Q: The target is the phage gp6-like head-tail connector protein: MRLVTPATEEPVTVVAARRWARVDEGELDENVALCIQAAREKAEHTTGRRFITQTWAIAVKAGQRVVLHDLMPVQSVTLGGEAVDIEEGLPAEVVVPADGELRVTCGYGNAATVPAGIKMWIMQRLGYYLENRQALLHAMGSGQQLEPPRDFVDGLLDPYLIPRC

The starting binder is this nanobody, numbered sequentially along its chain: DVQLVESGGGLVQAGGSLRLSCAASGFTISSYLMYWGRQAPGKGREWVSGIAYGDDLAAYASSVKGRFTISRDNAKNTLYLQMNNLKPEDTALYYCARFNPQPEDEADAEYWGQGTQVTVSS

Predicted starting complex, target first:
Amino acid sequence: MRLVTPATEEPVTVVAARRWARVDEGELDENVALCIQAAREKAEHTTGRRFITQTWAIAVKAGQRVVLHDLMPVQSVTLGGEAVDIEEGLPAEVVVPADGELRVTCGYGNAATVPAGIKMWIMQRLGYYLENRQALLHAMGSGQQLEPPRDFVDGLLDPYLIPRC
Amino acid sequence: DVQLVESGGGLVQAGGSLRLSCAASGFTISSYLMYWGRQAPGKGREWVSGIAYGDDLAAYASSVKGRFTISRDNAKNTLYLQMNNLKPEDTALYYCARFNPQPEDEADAEYWGQGTQVTVSS
């Protein structure tokens, strides 16, 4: 699976994150941006979704059934520039009509159209990362993920979880 | 002008209940992330509970989950915090806040009220 058109923003801004976490003036914007990215990626992985509009390419064979987990919500699917019928569901699926490169455009749109529950979850998680900077720096150095308690803001992502079939 | 006015605080015995209100003016609460925070003497600010716009998803700090309920009445432009089974540890100044995850500048990111005092006696 190959990224064709990347997302051009994050669901929450650095300005918002600095205010939410009460980040002091000495904290670098690039460190805040890293925490936003880490929280967003965790939420995308947890839910099986992409939040900001982006396009991916998948090499396919005629008759192949493609399950669009990790590419939800789906906006459009094309093959050779022609629209492909989408079987609606959670996750959505397509039956590929020909050999080629399937192009999947997915996401909620821009930052304003990302669901508020997802944005609230992202802000809570990045706040944890910024408050625990020493633990975050240790985890980055070891490759270990910094994880809050399991019940930290649980339930906010539940409406957006996509079961694997 | 954006204003948030908290009320409903007071003195209550442990195990008791209070309902806090936050009357909002100058904006529509159904369009923003809204939350309750608190500050106890000698401690930093603690996030207590938030409610998302759109689908009204609520989140709670682990210390209050199961005891507190956040809600809003969009017709009255008012945010609520129902606090049950109150403990001495819940003693704090409680404030409501409006939050914008895509602010135009830092001044638009967050607004909060002056707060209402909750005191829980043993």
């Amino acid at each position: 699976m190959r990224l064709v058109t990347p997302a051009t923003e994050e669901p929450v801004t650095v300005v918002a994150a600095r205010r939410w976490a009460r980040v002091d003036e000495g904290e670098l914007d690039e460190n805040v941006a890293l925490c936003i990215q880490a929280a967003r990626e965790k939420a995308e992985h947890t839910t099986g979704r992409r939040f900001i509009t982006q396009t991916w390419a998948i090499a396919v064979k005629a008759g192949q059934r493609v399950v669009l987990h990790d590419l939800m919500p789906v906006q459009s699917v094309t093959l050779g520039g022609e629209a492909v019928d989408i079987e609606e569901g959670l996750p959505a699926e397509v039956v590929v009509p020909a050999d080629g490169e399937l192009r999947v455009t997915c996401g909620y749109g821009n930052a304003a159209t990302v669901p508020a529950g997802i944005k609230m979850w992202i802000m809570q998680r990045l706040g944890y990362y910024l408050e625990n900077r020493q633990a975050l720096l240790h985890a980055m150095g070891s490759g270990q993920q910094l994880e809050p308690p399991r019940d930290f803001v649980d339930g906010l992502l539940d409406p957006y979880l996509i079961p694997r079939c | 002008d954006v204003q948030l006015v908290e009320s409903g605080g007071g003195l209550v015995q442990a195990g008791g209940s209070l309902r806090l209100s936050c009357a909002a003016s100058g904006f529509t609460i159904s369009s923003y992330l809204m939350y309750w925070g608190r500050q106890a003497p000698g401690k930093g600010r603690e996030w207590v509970s938030g409610i998302a716009y759109g689908d009204d998803l609520a989140a709670y700090a682990s210390s209050v989950k199961g005891r507190f309920t956040i809600s809003r009445d969009n017709a009255k432009n008012t945010l609520y915090l129902q606090m049950n089974n109150l403990k001495p540890e819940d003693t704090a100044l409680y404030y409501c806040a409006r939050f914008n995850p895509q602010p135009e500048d830092e001044a638009d990111a967050e607004y909060w009220g002056q707060g209402t005092q909750v005191t829980v006696s043993s």

A: Every structure and binding outcome here is computed rather than measured.

Q: Does mutating the binder to L57P+Q102N+P103A make it less sticky toward the target?

A: No, it is predicted to be far stickier, and becomes the incumbent. N102 keeps glutamine's hydrogen bonds to target K119 and the P11 backbone. A103 trades proline's packing against target V15 and A16 for a backbone hydrogen bond to T13, plausibly because alanine has the amide hydrogen that proline lacks. P57 only grazes the target, where leucine rested on L156 and P159. No mutation can be credited alone.

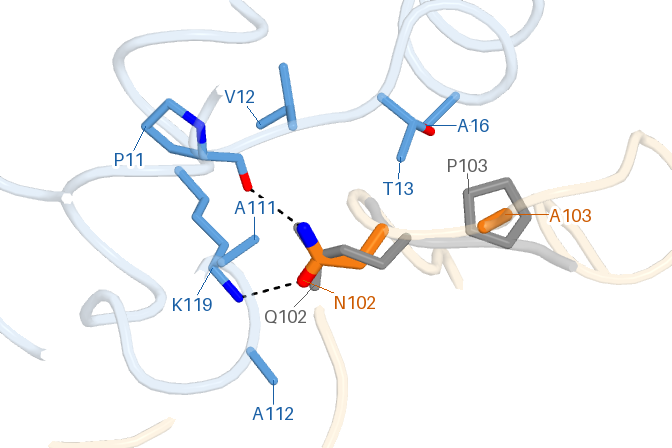
Q102N+P103A near target P11, T13 and K119, with old side chains gray, new ones orange and target residues blue. Only one of the repeated predictions is pictured each time, with dashes for its possible hydrogen bonds; the discussion ignores those that don't recur across predictions.

Q: Is S31D+A52S+A109V tighter or looser than the incumbent?

A: Looser, by prediction. Binder position 31 still has no stable contact, and 52 stays against target A116. V109 extends its contacts from target R19 to V15 and A16, but binder E110 loses its packing with R19 and its salt bridge to target R22, which may outweigh that gain.

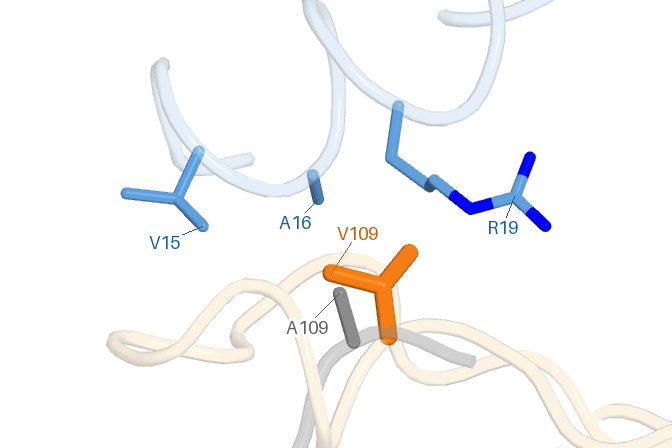
A109V beside target V15, A16 and R19.

Q: Does A109E hold the target more tightly?

A: Seemingly not; its predicted grip loosens greatly. Alanine lies against target R19, so glutamate might seem a natural partner, yet the mutant has no reliable binding pose. The spot may suit only a small side chain.

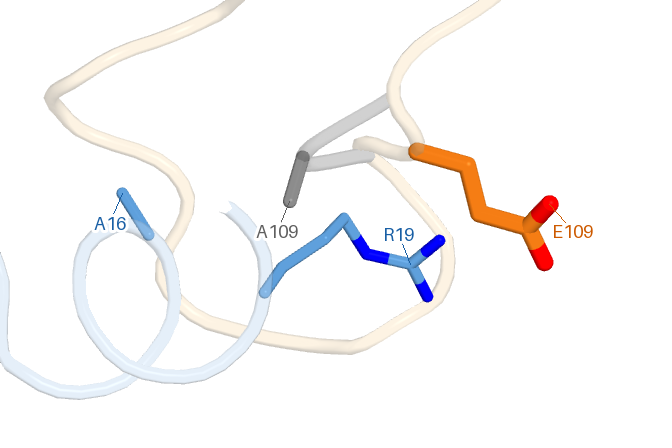
A109E beside target A16 and R19.

Q: Which binds more strongly, E106W or the incumbent?

A: The incumbent, by a wide predicted margin. Binder E106 only brushes target V15 and R19, but with tryptophan the binder cannot be placed confidently. Added bulk or lost negative charge near the arginine could be responsible.

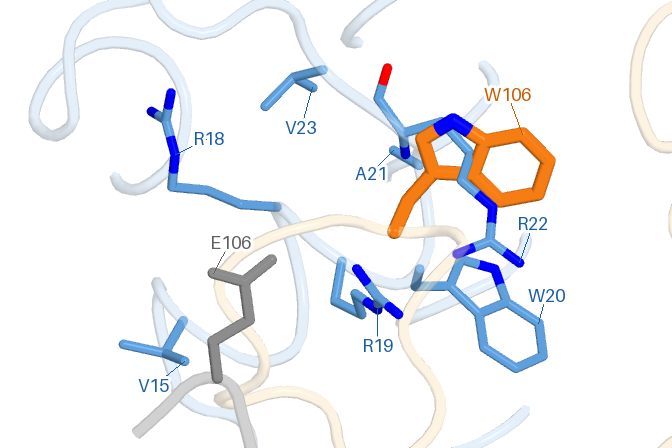
E106W laid onto the incumbent's pose, near target V15, R18 and R19.

Q: What is the expected outcome of Y53V+A103S+A109Y?

A: Binding is likely much impaired. In the incumbent, these positions touch target A116, T13 and R19, respectively; the mutant has no trustworthy pose. Tyrosine may be too large for position 109, though the three effects cannot be separated.

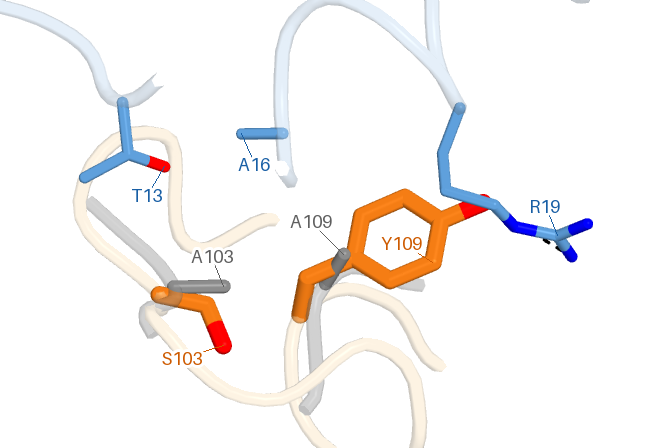
A103S+A109Y near target T13, A16 and R19.

Q: Is the effect of A52S+P57L+N100D on affinity positive, negative or null?

A: Positive, as modelled, making this the incumbent. Restored L57 nestles against target L156 and P159, and nearby binder D55 gains hydrogen bonds to target Y160 and the G117 backbone. S52 still meets target A116, while D100, like asparagine, hardly reaches A16. Leucine may seat the CDR2 loop better than proline, but it is not tested alone.

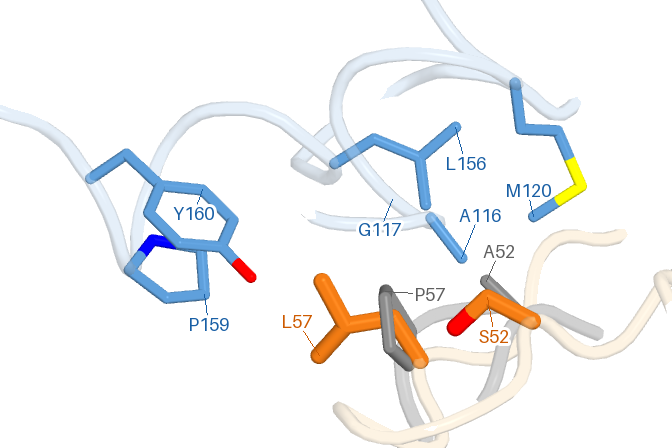
P57L+A52S near target A116, L156 and P159.

Q: With P101Y, does the binder become less sticky?

A: Yes, far less, in the prediction. Tyrosine keeps the backbone hydrogen bond with target T13, adds packing against V12, A116 and M120, and bonds to the M120 backbone. However, binder Y53 loses its hydrogen bond to target K119. Proline's compact, rigid ring may matter more than extra contact.

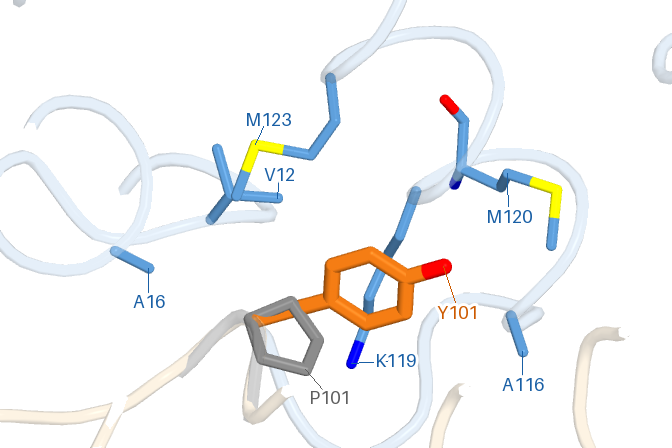
P101Y among target V12, K119, M120 and M123.

Q: Relative to the incumbent, is S52A+L57P+E110D tighter or looser?

A: It is computed to be much looser. A52 still meets target A116, but P57 only skims L156 and P159, and binder D55 loses its hydrogen bonds, again suggesting that leucine supports this loop. The shorter D110 keeps a salt bridge to target R19 but no longer reaches R22.

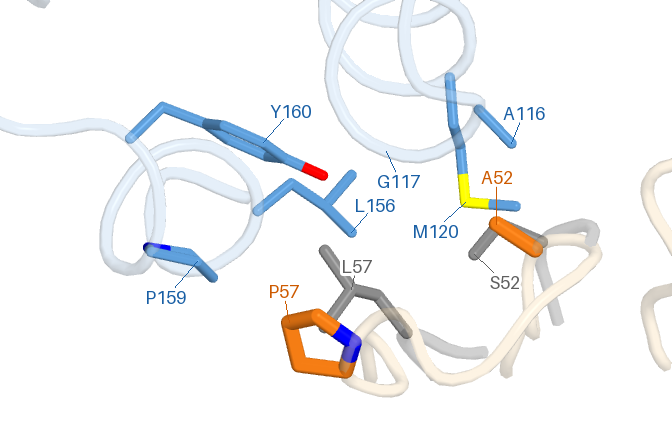
L57P+S52A near target A116, L156 and P159.

Q: Does L33Y hold on more tightly?

A: Seemingly not; its modelled grip weakens. Leucine and tyrosine both lie against target M120, so the contacts do not explain the difference.

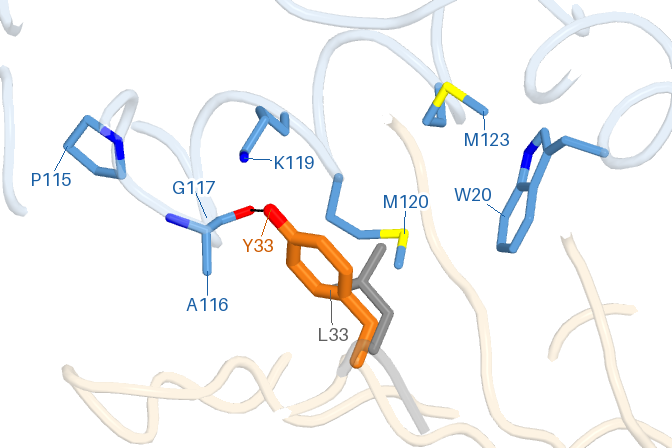
L33Y near target W20, A116 and M120.

Q: How does Y35D+A109E+E110W rank against the incumbent?

A: The incumbent is predicted to bind far more strongly, and the mutant finds no dependable pose. It gives up binder Y35, which rests on target W20 and hydrogen-bonds to R22, and binder E110, which pairs with target R19 and R22. It also carries A109E, already damaging alone.

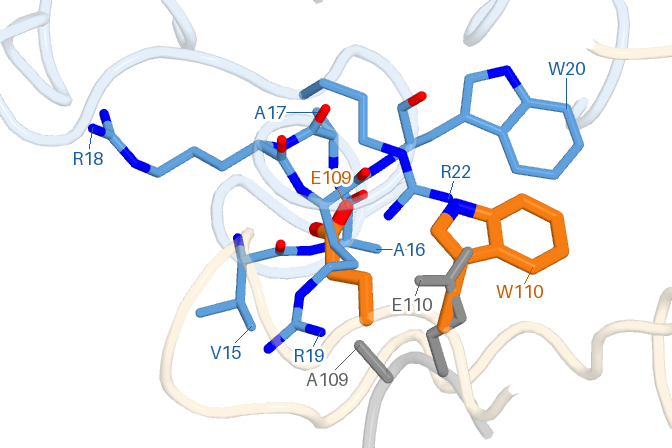
A109E+E110W laid onto the incumbent's pose, near target R19, W20 and R22.

Q: What binding outcome is expected for F99L?

A: Likely improved, and this mutant becomes the incumbent. Leucine keeps phenylalanine's contacts with target W20 and M123 while dropping those with A16 and R19. A smaller, nonaromatic side chain may fit this hydrophobic patch more comfortably.

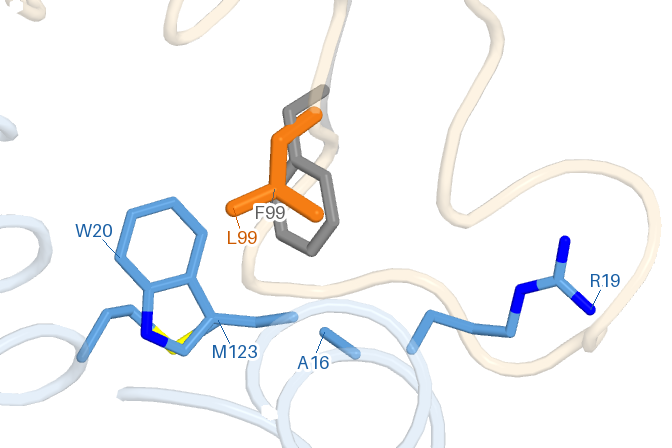
F99L among target A16, R19, W20 and M123.

Q: Does S52V+D105W+E106W have a positive, negative or null effect?

A: Strongly negative for predicted affinity, with no credible pose. In the incumbent, S52 touches target A116, D105 grazes target V15, and E106 leans on target R19. E106W was harmful alone and may account for the loss.

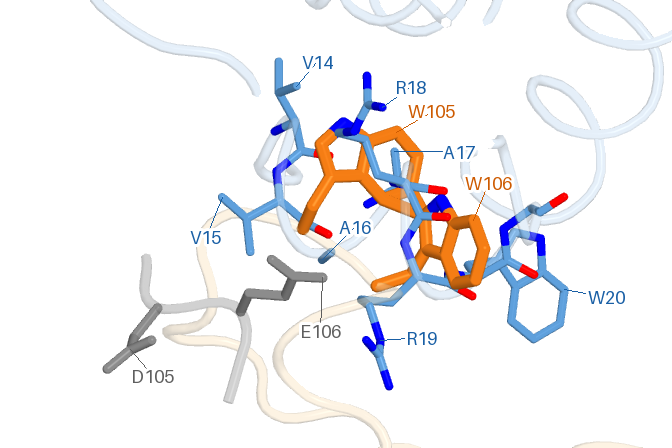
E106W+D105W laid onto the incumbent's pose, near target V15, R18 and R19.

Q: Is the binder less sticky with I51L+S52V+A59F?

A: Yes, it is predicted to be less sticky. V52 adds contacts with target G117 and M120, and F59 spreads from target L156 onto M120, Q124 and V153. Yet binder position 51 loses its faint contact, and D55 its hydrogen bond to target G117. The extra bulk may nudge the loop out of place.

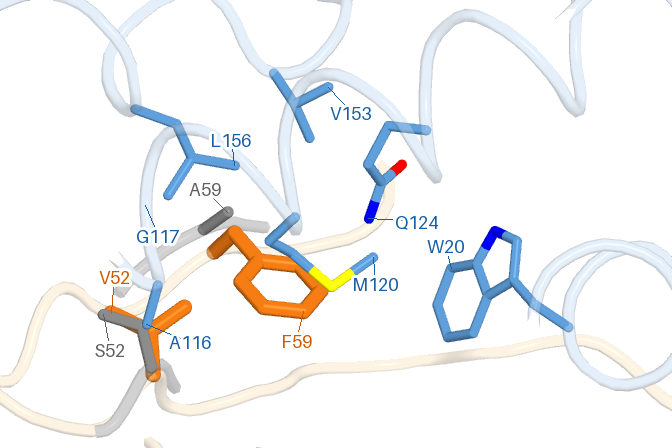
A59F+S52V near target G117, M120, Q124 and L156.

Q: Is Y35R+P101T+E106T a tighter or a looser binder?

A: Far looser, as computed, and its pose is uncertain. It replaces side chains that meet target W20 and R22, V12 and K119, and R19, respectively. Adding positive charge and removing negative charge near those arginines is plausibly unfavorable, though no single cause is isolated.

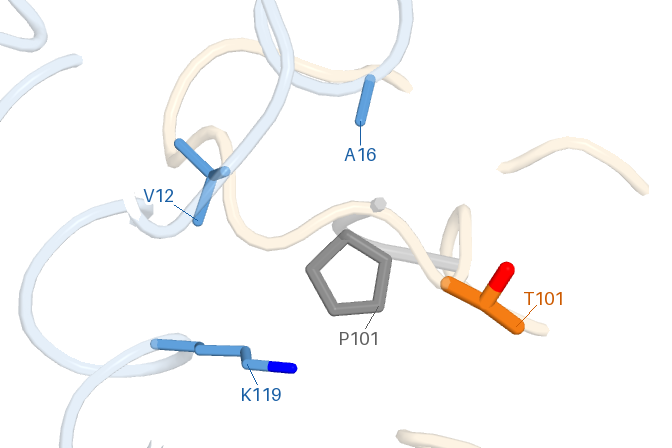
P101T laid onto the incumbent's pose, near target V12, A16 and K119.

Q: Does L99F+A103S+A109V grip more tightly?

A: Seemingly not; the predicted hold is far weaker, and the binder shifts position. The mutated sites lose their contacts with target W20, M123, T13 and R19. Binder S62 and P101 also leave target D151 and V12. Earlier incumbents accommodate F99, so it probably does not explain the shift alone.

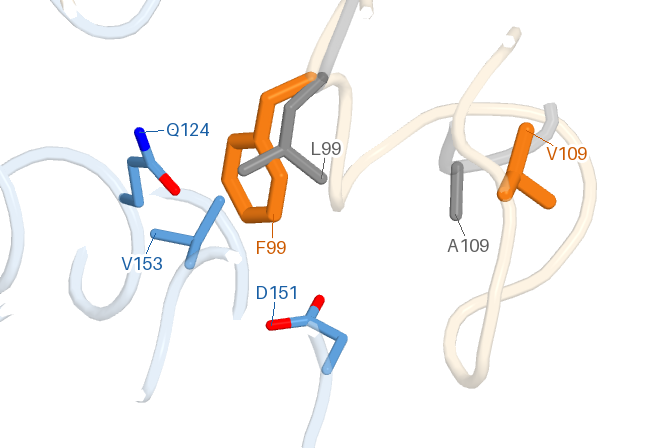
L99F+A109V with the incumbent laid onto the mutant's pose, showing target Q124, D151 and V153.

Q: Which binds more strongly, L33K+I51F+E106R or the incumbent?

A: The incumbent is expected to be far stronger; the mutant has no convincing pose. Lysine puts charge where leucine meets target A116 and M120, phenylalanine enlarges a residue that grazes M120, and arginine reverses the charge beside target R19. Any of these could contribute.

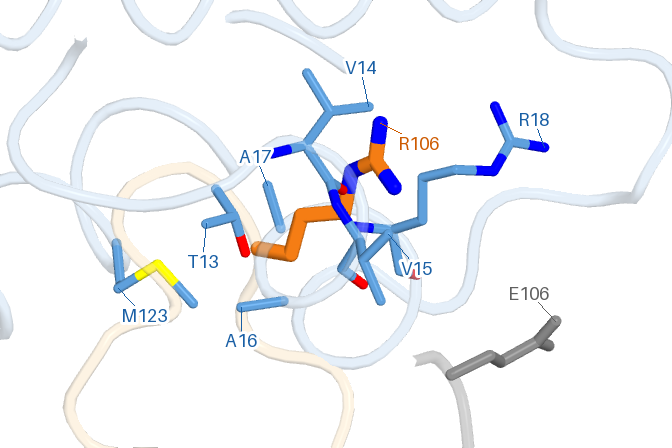
E106R laid onto the incumbent's pose, near target V15, A16 and R18.

Q: Which design ranks best overall?

A: The one carrying A52S+F99L+N100D+Q102N+P103A, predicted to bind far better than the start and with a confidently modelled interface: DVQLVESGGGLVQAGGSLRLSCAASGFTISSYLMYWGRQAPGKGREWVSGISYGDDLAAYASSVKGRFTISRDNAKNTLYLQMNNLKPEDTALYYCARLDPNAEDEADAEYWGQGTQVTVSS

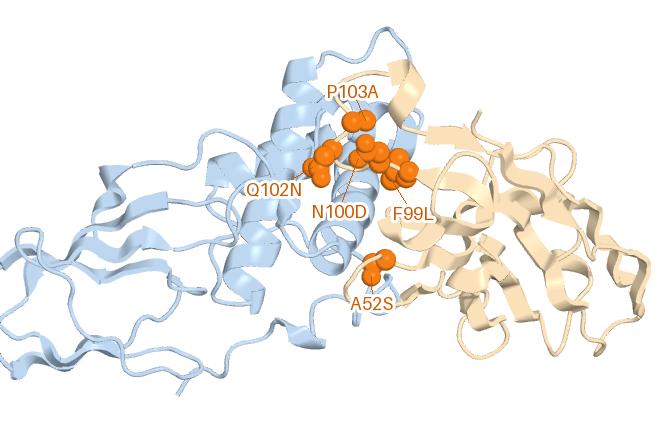
The final complex, with the target pale blue, the binder pale orange and side chains that differ from the start as orange spheres.

Q: What does this target want from a binder?

A: The predictions favor moderately sized hydrophobic side chains on its nonpolar patches: binder L99 against target W20 and M123, L33 against M120, and L57 against L156 and P159. Single mutations support leucine over phenylalanine at 99 and over tyrosine at 33; evidence at 57 comes from combinations. Binder aromatics Y35 and W47 also cover target W20.

Hydrogen bonds surround this core. In CDR3, binder P101, N102 and A103 engage target P11, T13 and K119. In CDR2, a small residue at 52 sits on target A116, while binder Y53 bonds to target K119, and binder D55 to G117 and Y160. Near target R19 and R22, the favored binder keeps glutamates at 106 and 110 and alanine at 109.

The predictions disfavor large aromatics at binder positions 101 and 106, glutamate at 109 and, less certainly, proline at 57, added bulk at 52, 59 or 109, and positive charge facing the target's arginines. More contact alone does not mean stronger predicted binding, especially when an existing hydrogen bond or salt bridge is lost.